Mutating a minibinder against a bacterial thioesterase superfamily protein

The starting design is a 91-residue, four-helix minibinder, and its target is a bacterial thioesterase superfamily protein. All structures and outcomes here are model predictions rather than experimental findings.

Target: MNDSVQTLPDDQPALRLLPMPRDLNAAGDIFGGWVMSQVDVAGSIAAMRRTRSRVVTVAVNSFVFLQPITTQYLVSFYASVARVGNTSITVDVTVYAETGYENIQIKKVAEATLTYVAVGEEGQKLNIPKD

Starting design: SEEEEEKEYIQALLEEFQEEVKQAKKRYAETEDPEAIKGVLLFAMFLLSHKEYLSEEDLEEVKKVFEFAEYIVYGPRGENPSEAREILKED

Folding the sequences together gives this model.
Amino acid sequence: MNDSVQTLPDDQPALRLLPMPRDLNAAGDIFGGWVMSQVDVAGSIAAMRRTRSRVVTVAVNSFVFLQPITTQYLVSFYASVARVGNTSITVDVTVYAETGYENIQIKKVAEATLTYVAVGEEGQKLNIPKD
Amino acid sequence: SEEEEEKEYIQALLEEFQEEVKQAKKRYAETEDPEAIKGVLLFAMFLLSHKEYLSEEDLEEVKKVFEFAEYIVYGPRGENPSEAREILKED
Repeated sequence: MNDSVQTLPDDQPALRLLPMPRDLNAAGDIFGGWVMSQVDVAGSIAAMRRTRSRVVTVAVNSFVFLQPITTQYLVSFYASVARVGNTSITVDVTVYAETGYENIQIKKVAEATLTYVAVGEEGQKLNIPKD
Repeated sequence: SEEEEEKEYIQALLEEFQEEVKQAKKRYAETEDPEAIKGVLLFAMFLLSHKEYLSEEDLEEVKKVFEFAEYIVYGPRGENPSEAREILKED
């Protein structure tokens, strides 16, 4: 029963989206690839804010689908920096869905960890600022 | 065991991945939009990070999808996850 989270994180979400009908598979569930793509966008936003540069996704270290997502869910993506290396940055992303109308239920539906590399405009690696 | 449970999870995701690849290729053929492929690129990255649970045949399939998807999504932009991963090895 830990899949029903009563409140959203206090932070600003990186993304807040409604899935579109074209994002559903034949069974009416959201494609896993859609979730992963949005998680990557959310993670890259947090990464770029910390690195002050463009970033390239180099790994999806972990990805856990906790619950299916269906139509009419408002989906929010929260990203936070987990580790900063010399040129790489690891970001944790958590995904929440809000369901219902009068009695909104909030559920954590996915969590992931991704790694990015900071790159300049010419594609060269960049050292990430400390602090 | 926890190890067998993780293997079963990865195997179930591999089956989902195969269907997602079919749908992504179809959509890319219809739209020529690299965004149609981005999800399977990330899916492939994830499966490669858990390659110890994949057969040699499945691993080769995932690698081929990764290379194809990387080319589609990043090749025209001059950005390359494989090249960026080489930078990580220098860290």

Binder helix 1 lies along target Phe31, Gly32, Gly33 and Phe65. Helix 2 covers target Met36, Asp40 and Val60, while helix 4 and the tail reach target Val58, Val117 and Lys125. Each round mutates the parent, the best design so far. Residues belong to the binder unless marked as the target's.

Round 1. What does Glu2→Ala/Arg77→Tyr/Glu79→Leu do? Loop residue Glu79 touches target Val56 and forms a salt bridge with target Arg54; the other two make no steady contact.

Result: Predicted binding is stronger, and this becomes the parent. Leu79 gives up the salt bridge and packs against target Val56, Val119 and Gly123, while Tyr77 grazes target Arg54. Leucine plausibly suits this nonpolar patch, though its share is not isolated.

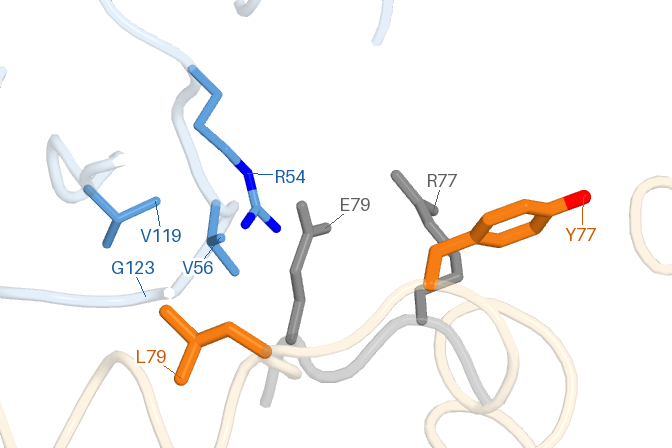
Glu79→Leu/Arg77→Tyr by target Arg54, Val56, Val119 and Gly123, with old side chains gray, new ones orange and target residues blue. Each close-up shows one of several predicted models, with close polar atoms joined by dashes; only those that persist from model to model count as bonds in the text.

Round 2. How does Ser49→Asn/Tyr77→Arg/Leu88→Ala fare? Ser49 hydrogen-bonds to the target Val60 backbone, Tyr77 grazes target Arg54, and Leu88 in helix 4 rests on target Ser88 and Val117.

Result: The set is predicted to impair binding. Asn49 bonds to the target Asn61 backbone instead, Arg77 still grazes target Arg54, and Ala88 hardly reaches the target. Lost nonpolar packing may contribute.

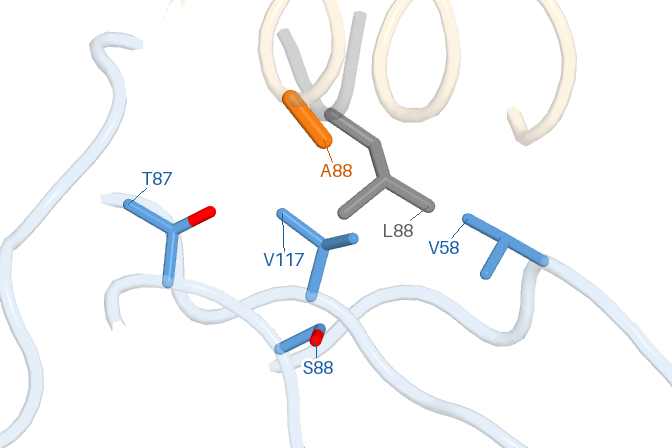
Leu88→Ala near target Val58, Ser88 and Val117.

Round 3. What about Leu42→Val/Tyr74→Trp? Leu42 in helix 2 contacts target Met36, Ser37, Asp40 and Val60; Tyr74 in helix 3 skims target Val56 and Thr57.

Result: Predicted binding is essentially unchanged, so the parent stays. The binder shifts, Val42 keeps only target Met36 and Asp40, and Trp74 packs on target Val58 and hydrogen-bonds to the target Thr57 backbone. Gains and losses may cancel.

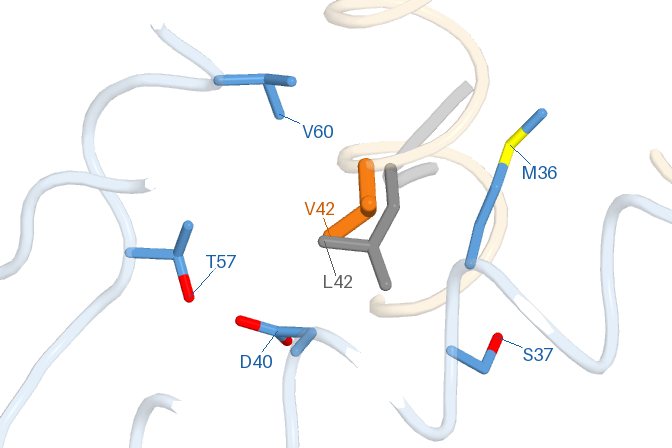
Leu42→Val near target Met36, Ser37, Asp40 and Val60.

Round 4. What follows from Arg27→His/Lys38→Asn/Gly39→Asp/Arg85→His? Arg27 and Arg85 hydrogen-bond to the backbone of target Arg22 and Val58, respectively. Lys38 forms a salt bridge with target Asp40, and Gly39 lies near target Ser37.

Result: Predicted binding is weaker. The binder moves, neither histidine holds a contact, and Asn38 loses the salt bridge. Asp39 bonds to target Ser37, apparently too little to replace what the long, positive side chains provided.

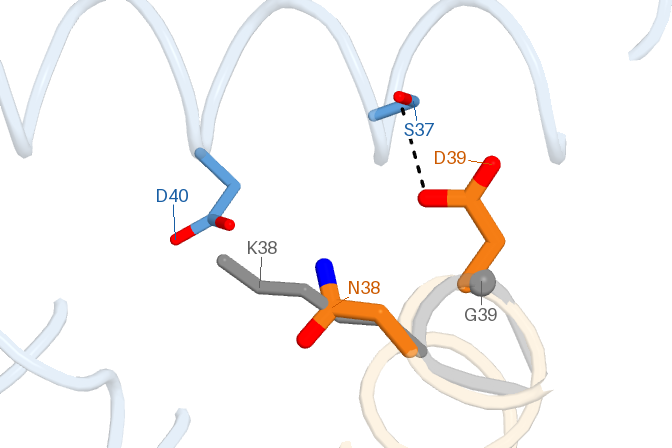
Lys38→Asn/Gly39→Asp by target Ser37 and Asp40, with the old binder laid onto the new pose.

Round 5. How does helix 1 respond to Glu16→Asp/Glu20→Gln? Glu16 brushes target Gly32, while Glu20 packs on target Phe31 and hydrogen-bonds to the backbone of target Gly32 and Gly33.

Result: The pair is predicted to impair binding greatly. The shorter Asp16 loses contact, and Gln20 retains just the bond to target Gly33. Exposed backbone NH groups suit a carboxylate, so both reach and charge probably matter.

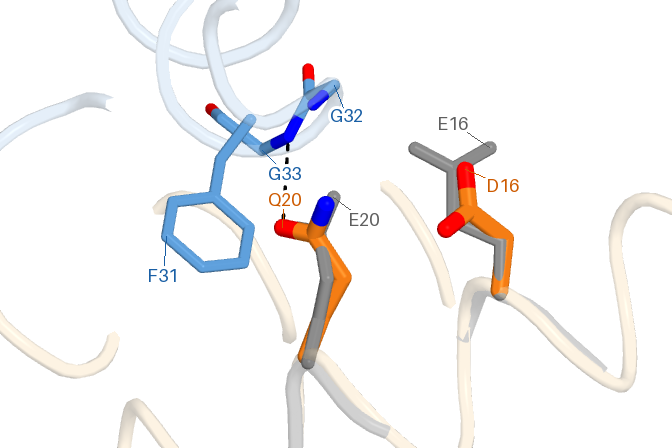
Glu20→Gln/Glu16→Asp by target Phe31, Gly32 and Gly33.

Round 6. What happens with Glu20→Tyr/Gln23→Lys/Asp91→Leu? Glu20 holds the target's glycine pair, Gln23 touches target Phe31, and terminal Asp91 bonds to target Thr87 and pairs with target Lys125.

Result: Predicted binding is much weaker. In a shifted pose, Lys23 bonds to the target Leu24 backbone, but Tyr20 packs on target Phe31 and Gly33 without hydrogen bonds, and Leu91 loses contact. Removing two acidic anchors is a likely cause.

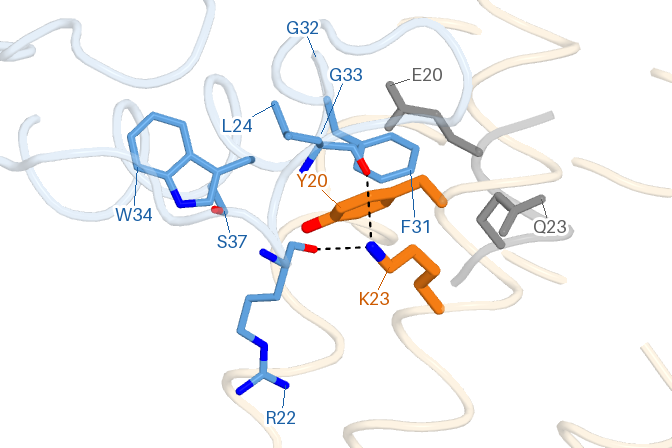
Glu20→Tyr/Gln23→Lys near target Leu24, Phe31 and Gly33.

Round 7. And Tyr9→Gln/Glu20→Met? Both original residues bond to target backbone, Tyr9 at Phe63 and Phe65, Glu20 at the glycines.

Result: Binding is predicted to weaken. Gln9 merely packs on target Phe65, and Met20, lacking a carboxylate, makes no steady contact. As the binder shifts, Glu16 picks up a bond to target Gly33, perhaps cushioning the loss.

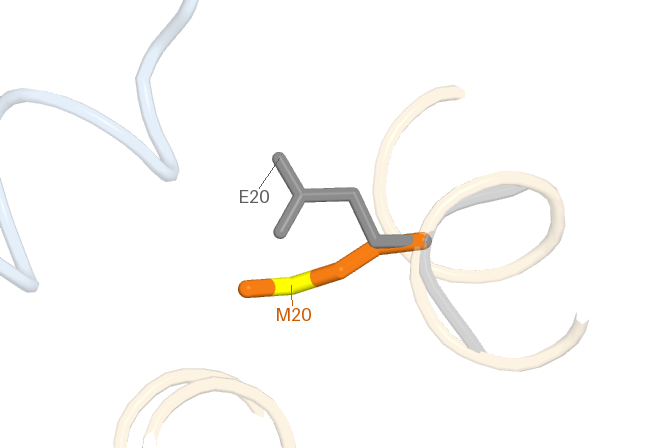
Glu20→Met, with the old binder laid onto the new pose and no target residue near enough to draw.

Round 8. What does Phe43→Tyr/Met45→Phe do in helix 2? Phe43 rests on target Met36, and Met45 on target Thr57 and Val60.

Result: Much weaker binding is predicted. Tyr43 adds target Gly33, and Phe45 spreads over target Val58, Ala59 and Val60, but the binder moves and Tyr9 loses its backbone bonds. Round 3 tolerates that loss, so the contacts leave the drop unexplained; crowding is possible.

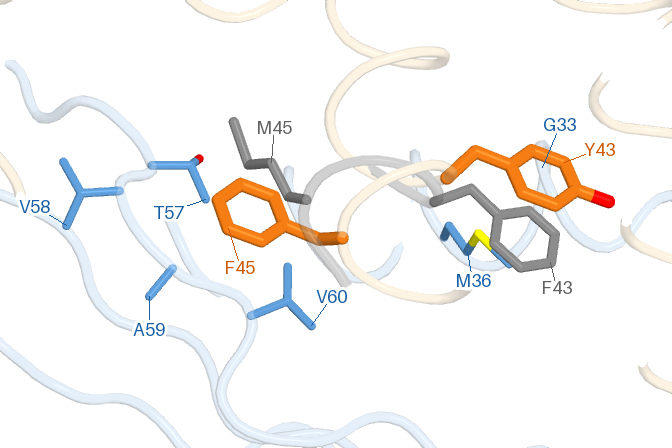
Met45→Phe/Phe43→Tyr near target Met36, Val58, Ala59 and Val60.

Round 9. How does Gly39→Tyr/Arg85→Lys turn out? Gly39 sits lightly against target Gly33, Met36 and Ser37; Arg85 in helix 4 packs on and bonds to target Val58.

Result: These mutations are predicted to impair binding severely. Tyr39 presses on target Gly33 and Ser37, the pose changes, and Lys85 loses contact despite keeping the charge. As in round 4, position 39 may lack room, or arginine's reach may be needed.

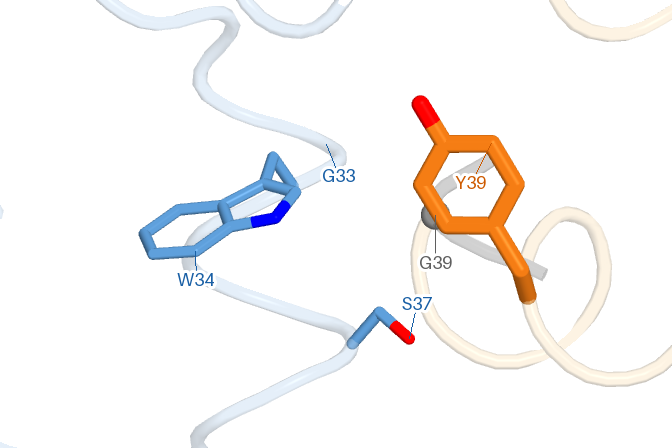
Gly39→Tyr by target Gly33, Trp34 and Ser37.

Round 10. What comes of Glu16→Leu/Lys38→Glu/Glu90→Asp/Asp91→Ser? Glu16 and Glu90 graze target Gly32 and Lys125, respectively; Lys38 pairs with target Asp40, and Asp91 with target Lys125.

Result: Predicted binding is far weaker, and the binder's placement is too uncertain to describe contacts. Glu38 would face the like charge of target Asp40, one possible cause among several.

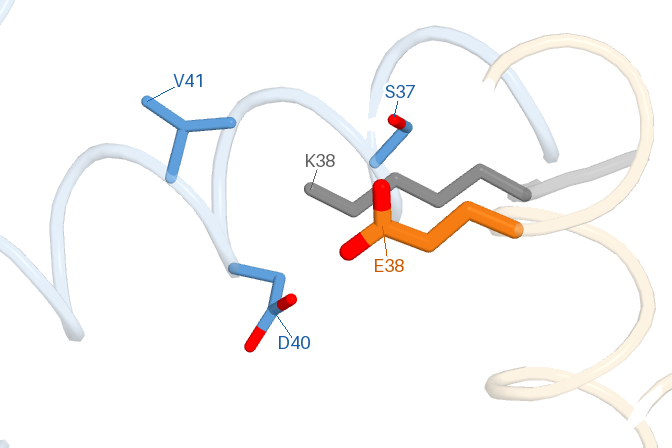
Lys38→Glu near target Ser37, Asp40 and Val41.

Round 11. What about Glu32→Lys/Leu42→Val/Tyr71→Glu/Tyr74→Trp? Leu42 covers target Met36, Ser37, Asp40 and Val60, and Tyr74 skims target Val56 and Thr57. Glu32 and Tyr71 have no steady contacts.

Result: The combination is predicted to improve binding and becomes the parent. Val42 and Trp74 repeat their round 3 contacts, and the shifted pose brings Leu13 onto target Met36 and Glu16 onto target Phe31. Only Lys32 and Glu71 distinguish this design from round 3, yet neither holds a target contact, so their effect may be indirect.

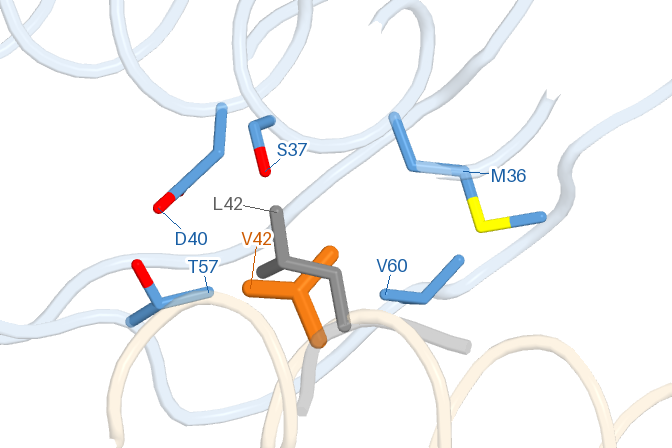
Leu42→Val beside target Met36, Asp40, Thr57 and Val60.

Round 12. How does Leu41→His/Leu88→Trp fare? Leu41 grazes target Thr57, and Leu88 now rests on target Ala59 and Thr115.

Result: Predicted binding falls sharply. His41 remains marginal and Trp88 adds target Val58, but Met45 loses that same residue and Trp74 loses its backbone bond. The large ring may displace its neighbours.

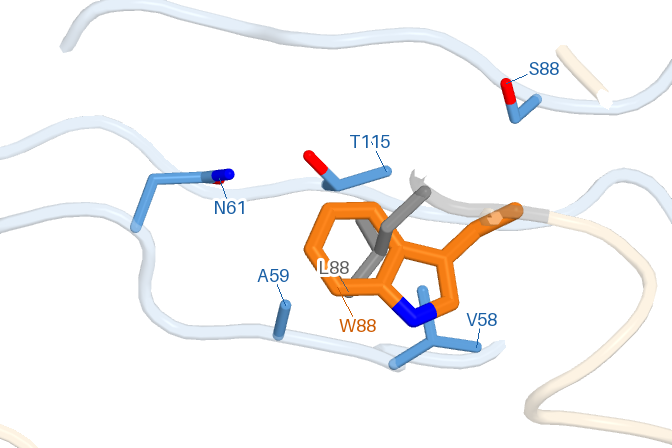
Leu88→Trp near target Val58, Ala59 and Thr115.

Round 13. What does Glu16→Gly/Phe43→Lys/Glu83→Ser/Asp91→Ser do? Glu16 now bonds to both target glycines, Phe43 covers target Gly33 and Met36, Glu83 grazes target Lys125, and Asp91 bonds to target Arg83 and Ser88.

Result: A large loss of binding is predicted. Lys43 bonds to target Gly33 and Ser37, but Gly16 and Ser83 make no steady contact and Ser91 loses the salt bridge to target Arg83. Losing the anchors at 16 and 91 probably outweighs the new bonds.

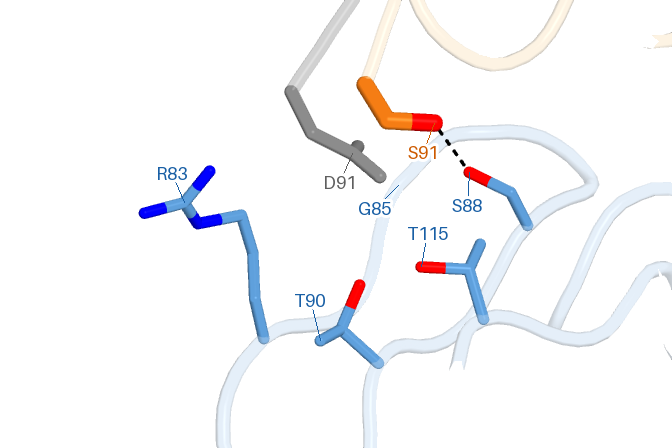
Asp91→Ser by target Arg83, Gly85 and Ser88.

Round 14. And Tyr9→Glu/Leu13→Tyr/Phe46→Leu/Gly78→Arg? Tyr9, Leu13 and Phe46 surround target Phe65, the latter two also touching target Met36. Gly78 lies near target Lys125.

Result: Predicted binding is much weaker. Glu9 and Leu46 largely leave target Phe65, and Tyr13 leaves target Met36. Arg78 bonds to the target Glu122 backbone, which seemingly cannot offset the thinned hydrophobic cluster.

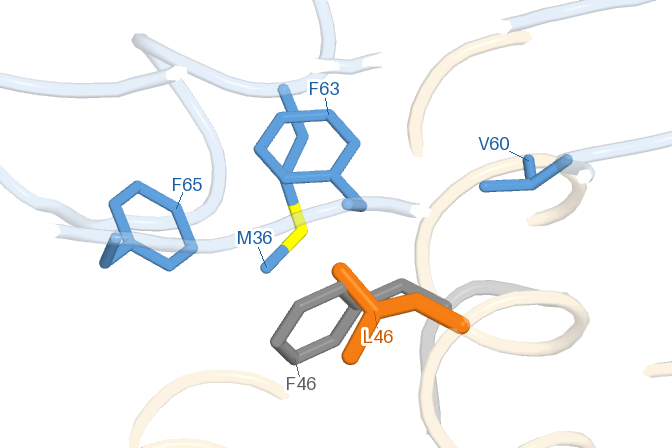
Phe46→Leu near target Met36, Phe63 and Phe65.

Round 15. What follows from Val42→Lys/Glu83→Trp/Ala84→Tyr/Ile87→Leu? Val42 contacts target Met36 and Asp40, and Ile87 target Val117. Glu83 and Ala84 graze target Lys125 and Val58, respectively.

Result: The set is predicted to impair binding heavily. Lys42 trades target Met36 for a salt bridge with target Asp40. Trp83 reaches target Ala59 and Tyr84 adds little, while Leu87 and Leu88 lose their packing, suggesting that the added bulk unseats helix 4.

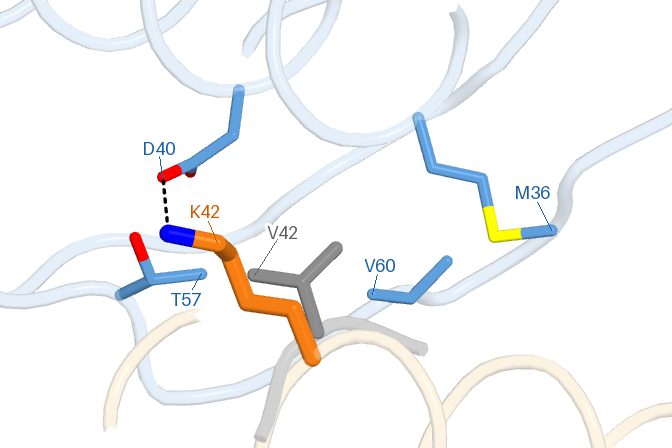
Val42→Lys by target Met36, Asp40 and Thr57.

Round 16. How does Tyr9→Glu/Glu16→Gln/Phe46→Ile/Asp91→Ser turn out? Tyr9 and Phe46 pack on target Phe65, Glu16 holds the target glycines, and Asp91 pairs with target Arg83.

Result: Weaker binding is predicted. Gln16 keeps one of two backbone bonds, Ile46 swaps target Phe65 for target Val60, and Glu9 and Ser91 only brush the surface. These losses may add up.

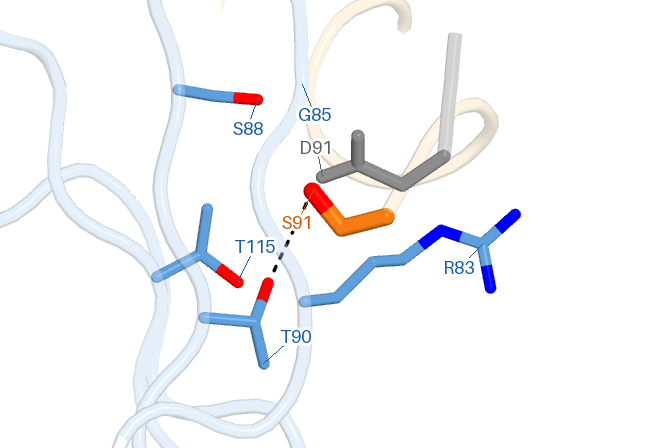
Asp91→Ser near target Arg83, Ser88 and Thr90.

Round 17. What happens with Ile87→Thr/Leu88→Gln? Ile87 rests on target Val117, and Leu88 on target Ala59 and Thr115.

Result: The pair is predicted to impair binding. Thr87 keeps its contact and adds a hydrogen bond to target Lys125, but Gln88 loses target Ala59. These target strands seem to prefer nonpolar partners.

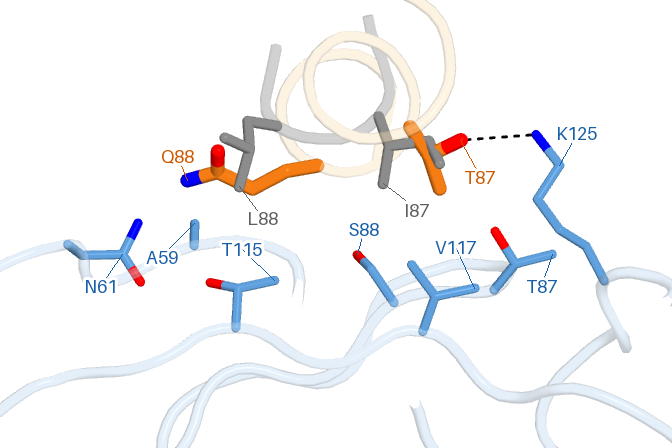
Ile87→Thr/Leu88→Gln by target Ala59, Thr115, Val117 and Lys125.

Round 18. What does Phe66→Leu/Glu83→Gln do? Phe66 in helix 3 has no steady target contact, and Glu83 grazes target Lys125.

Result: Predicted binding is stronger, and both mutations are kept. Leu66 also lacks contacts and Gln83 still grazes target Lys125, so the interface offers no clear explanation.

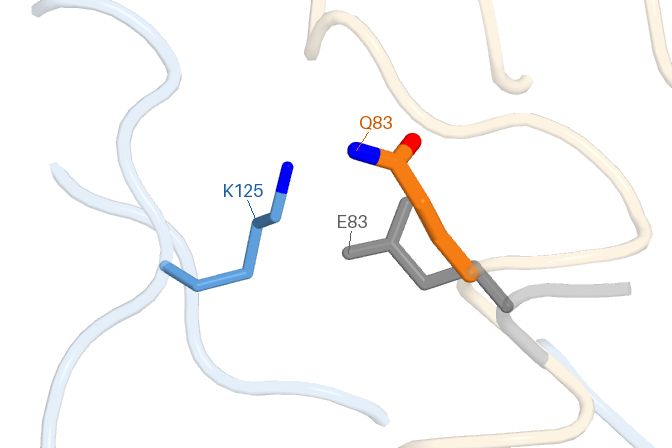
Glu83→Gln beside target Lys125.

The best design carries the mutations of rounds 1, 11 and 18. Its modelled interface is confident, and its predicted binding is far stronger than the start's.

Best design: SAEEEEKEYIQALLEEFQEEVKQAKKRYAETKDPEAIKGVLVFAMFLLSHKEYLSEEDLEEVKKVLEFAEEIVWGPYGLNPSQAREILKED

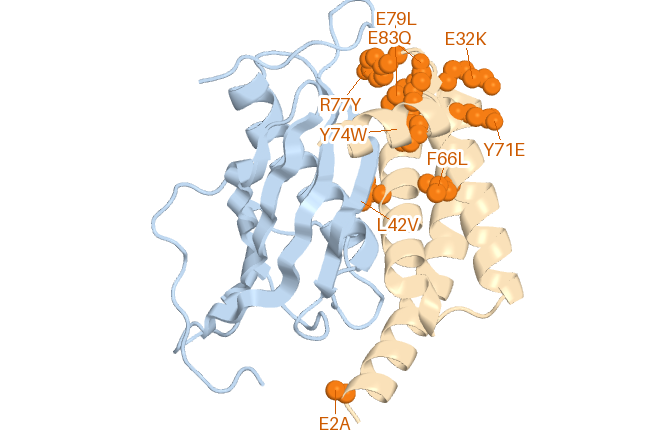
The whole final complex, target pale blue and binder pale orange, with side chains that differ from the start as orange spheres.

What does this target want from a binder? The predictions favor a hydrophobic cluster of Tyr9, Leu13, Phe43 and Phe46 around target Met36 and Phe65, with leucine or valine at 42. They favor a glutamate bonding to the backbone of target Gly32 and Gly33, first Glu20 and later Glu16. Along the target's strands, the favored design uses Met45, Trp74, Tyr77, Ile87 and Leu88 for packing, with backbone bonds from His50 and Trp74, and Asp91 as a polar anchor by target Ser88.

Because every round combines mutations, single-position advice is an inference. The predictions disfavor shortening or neutralizing those glutamates, replacing Lys38, Arg85 or Asp91, adding bulk at 39 or 45, and making position 88 smaller, larger or polar. An added hydrogen bond or salt bridge seldom appears to repay the disruption of existing contacts.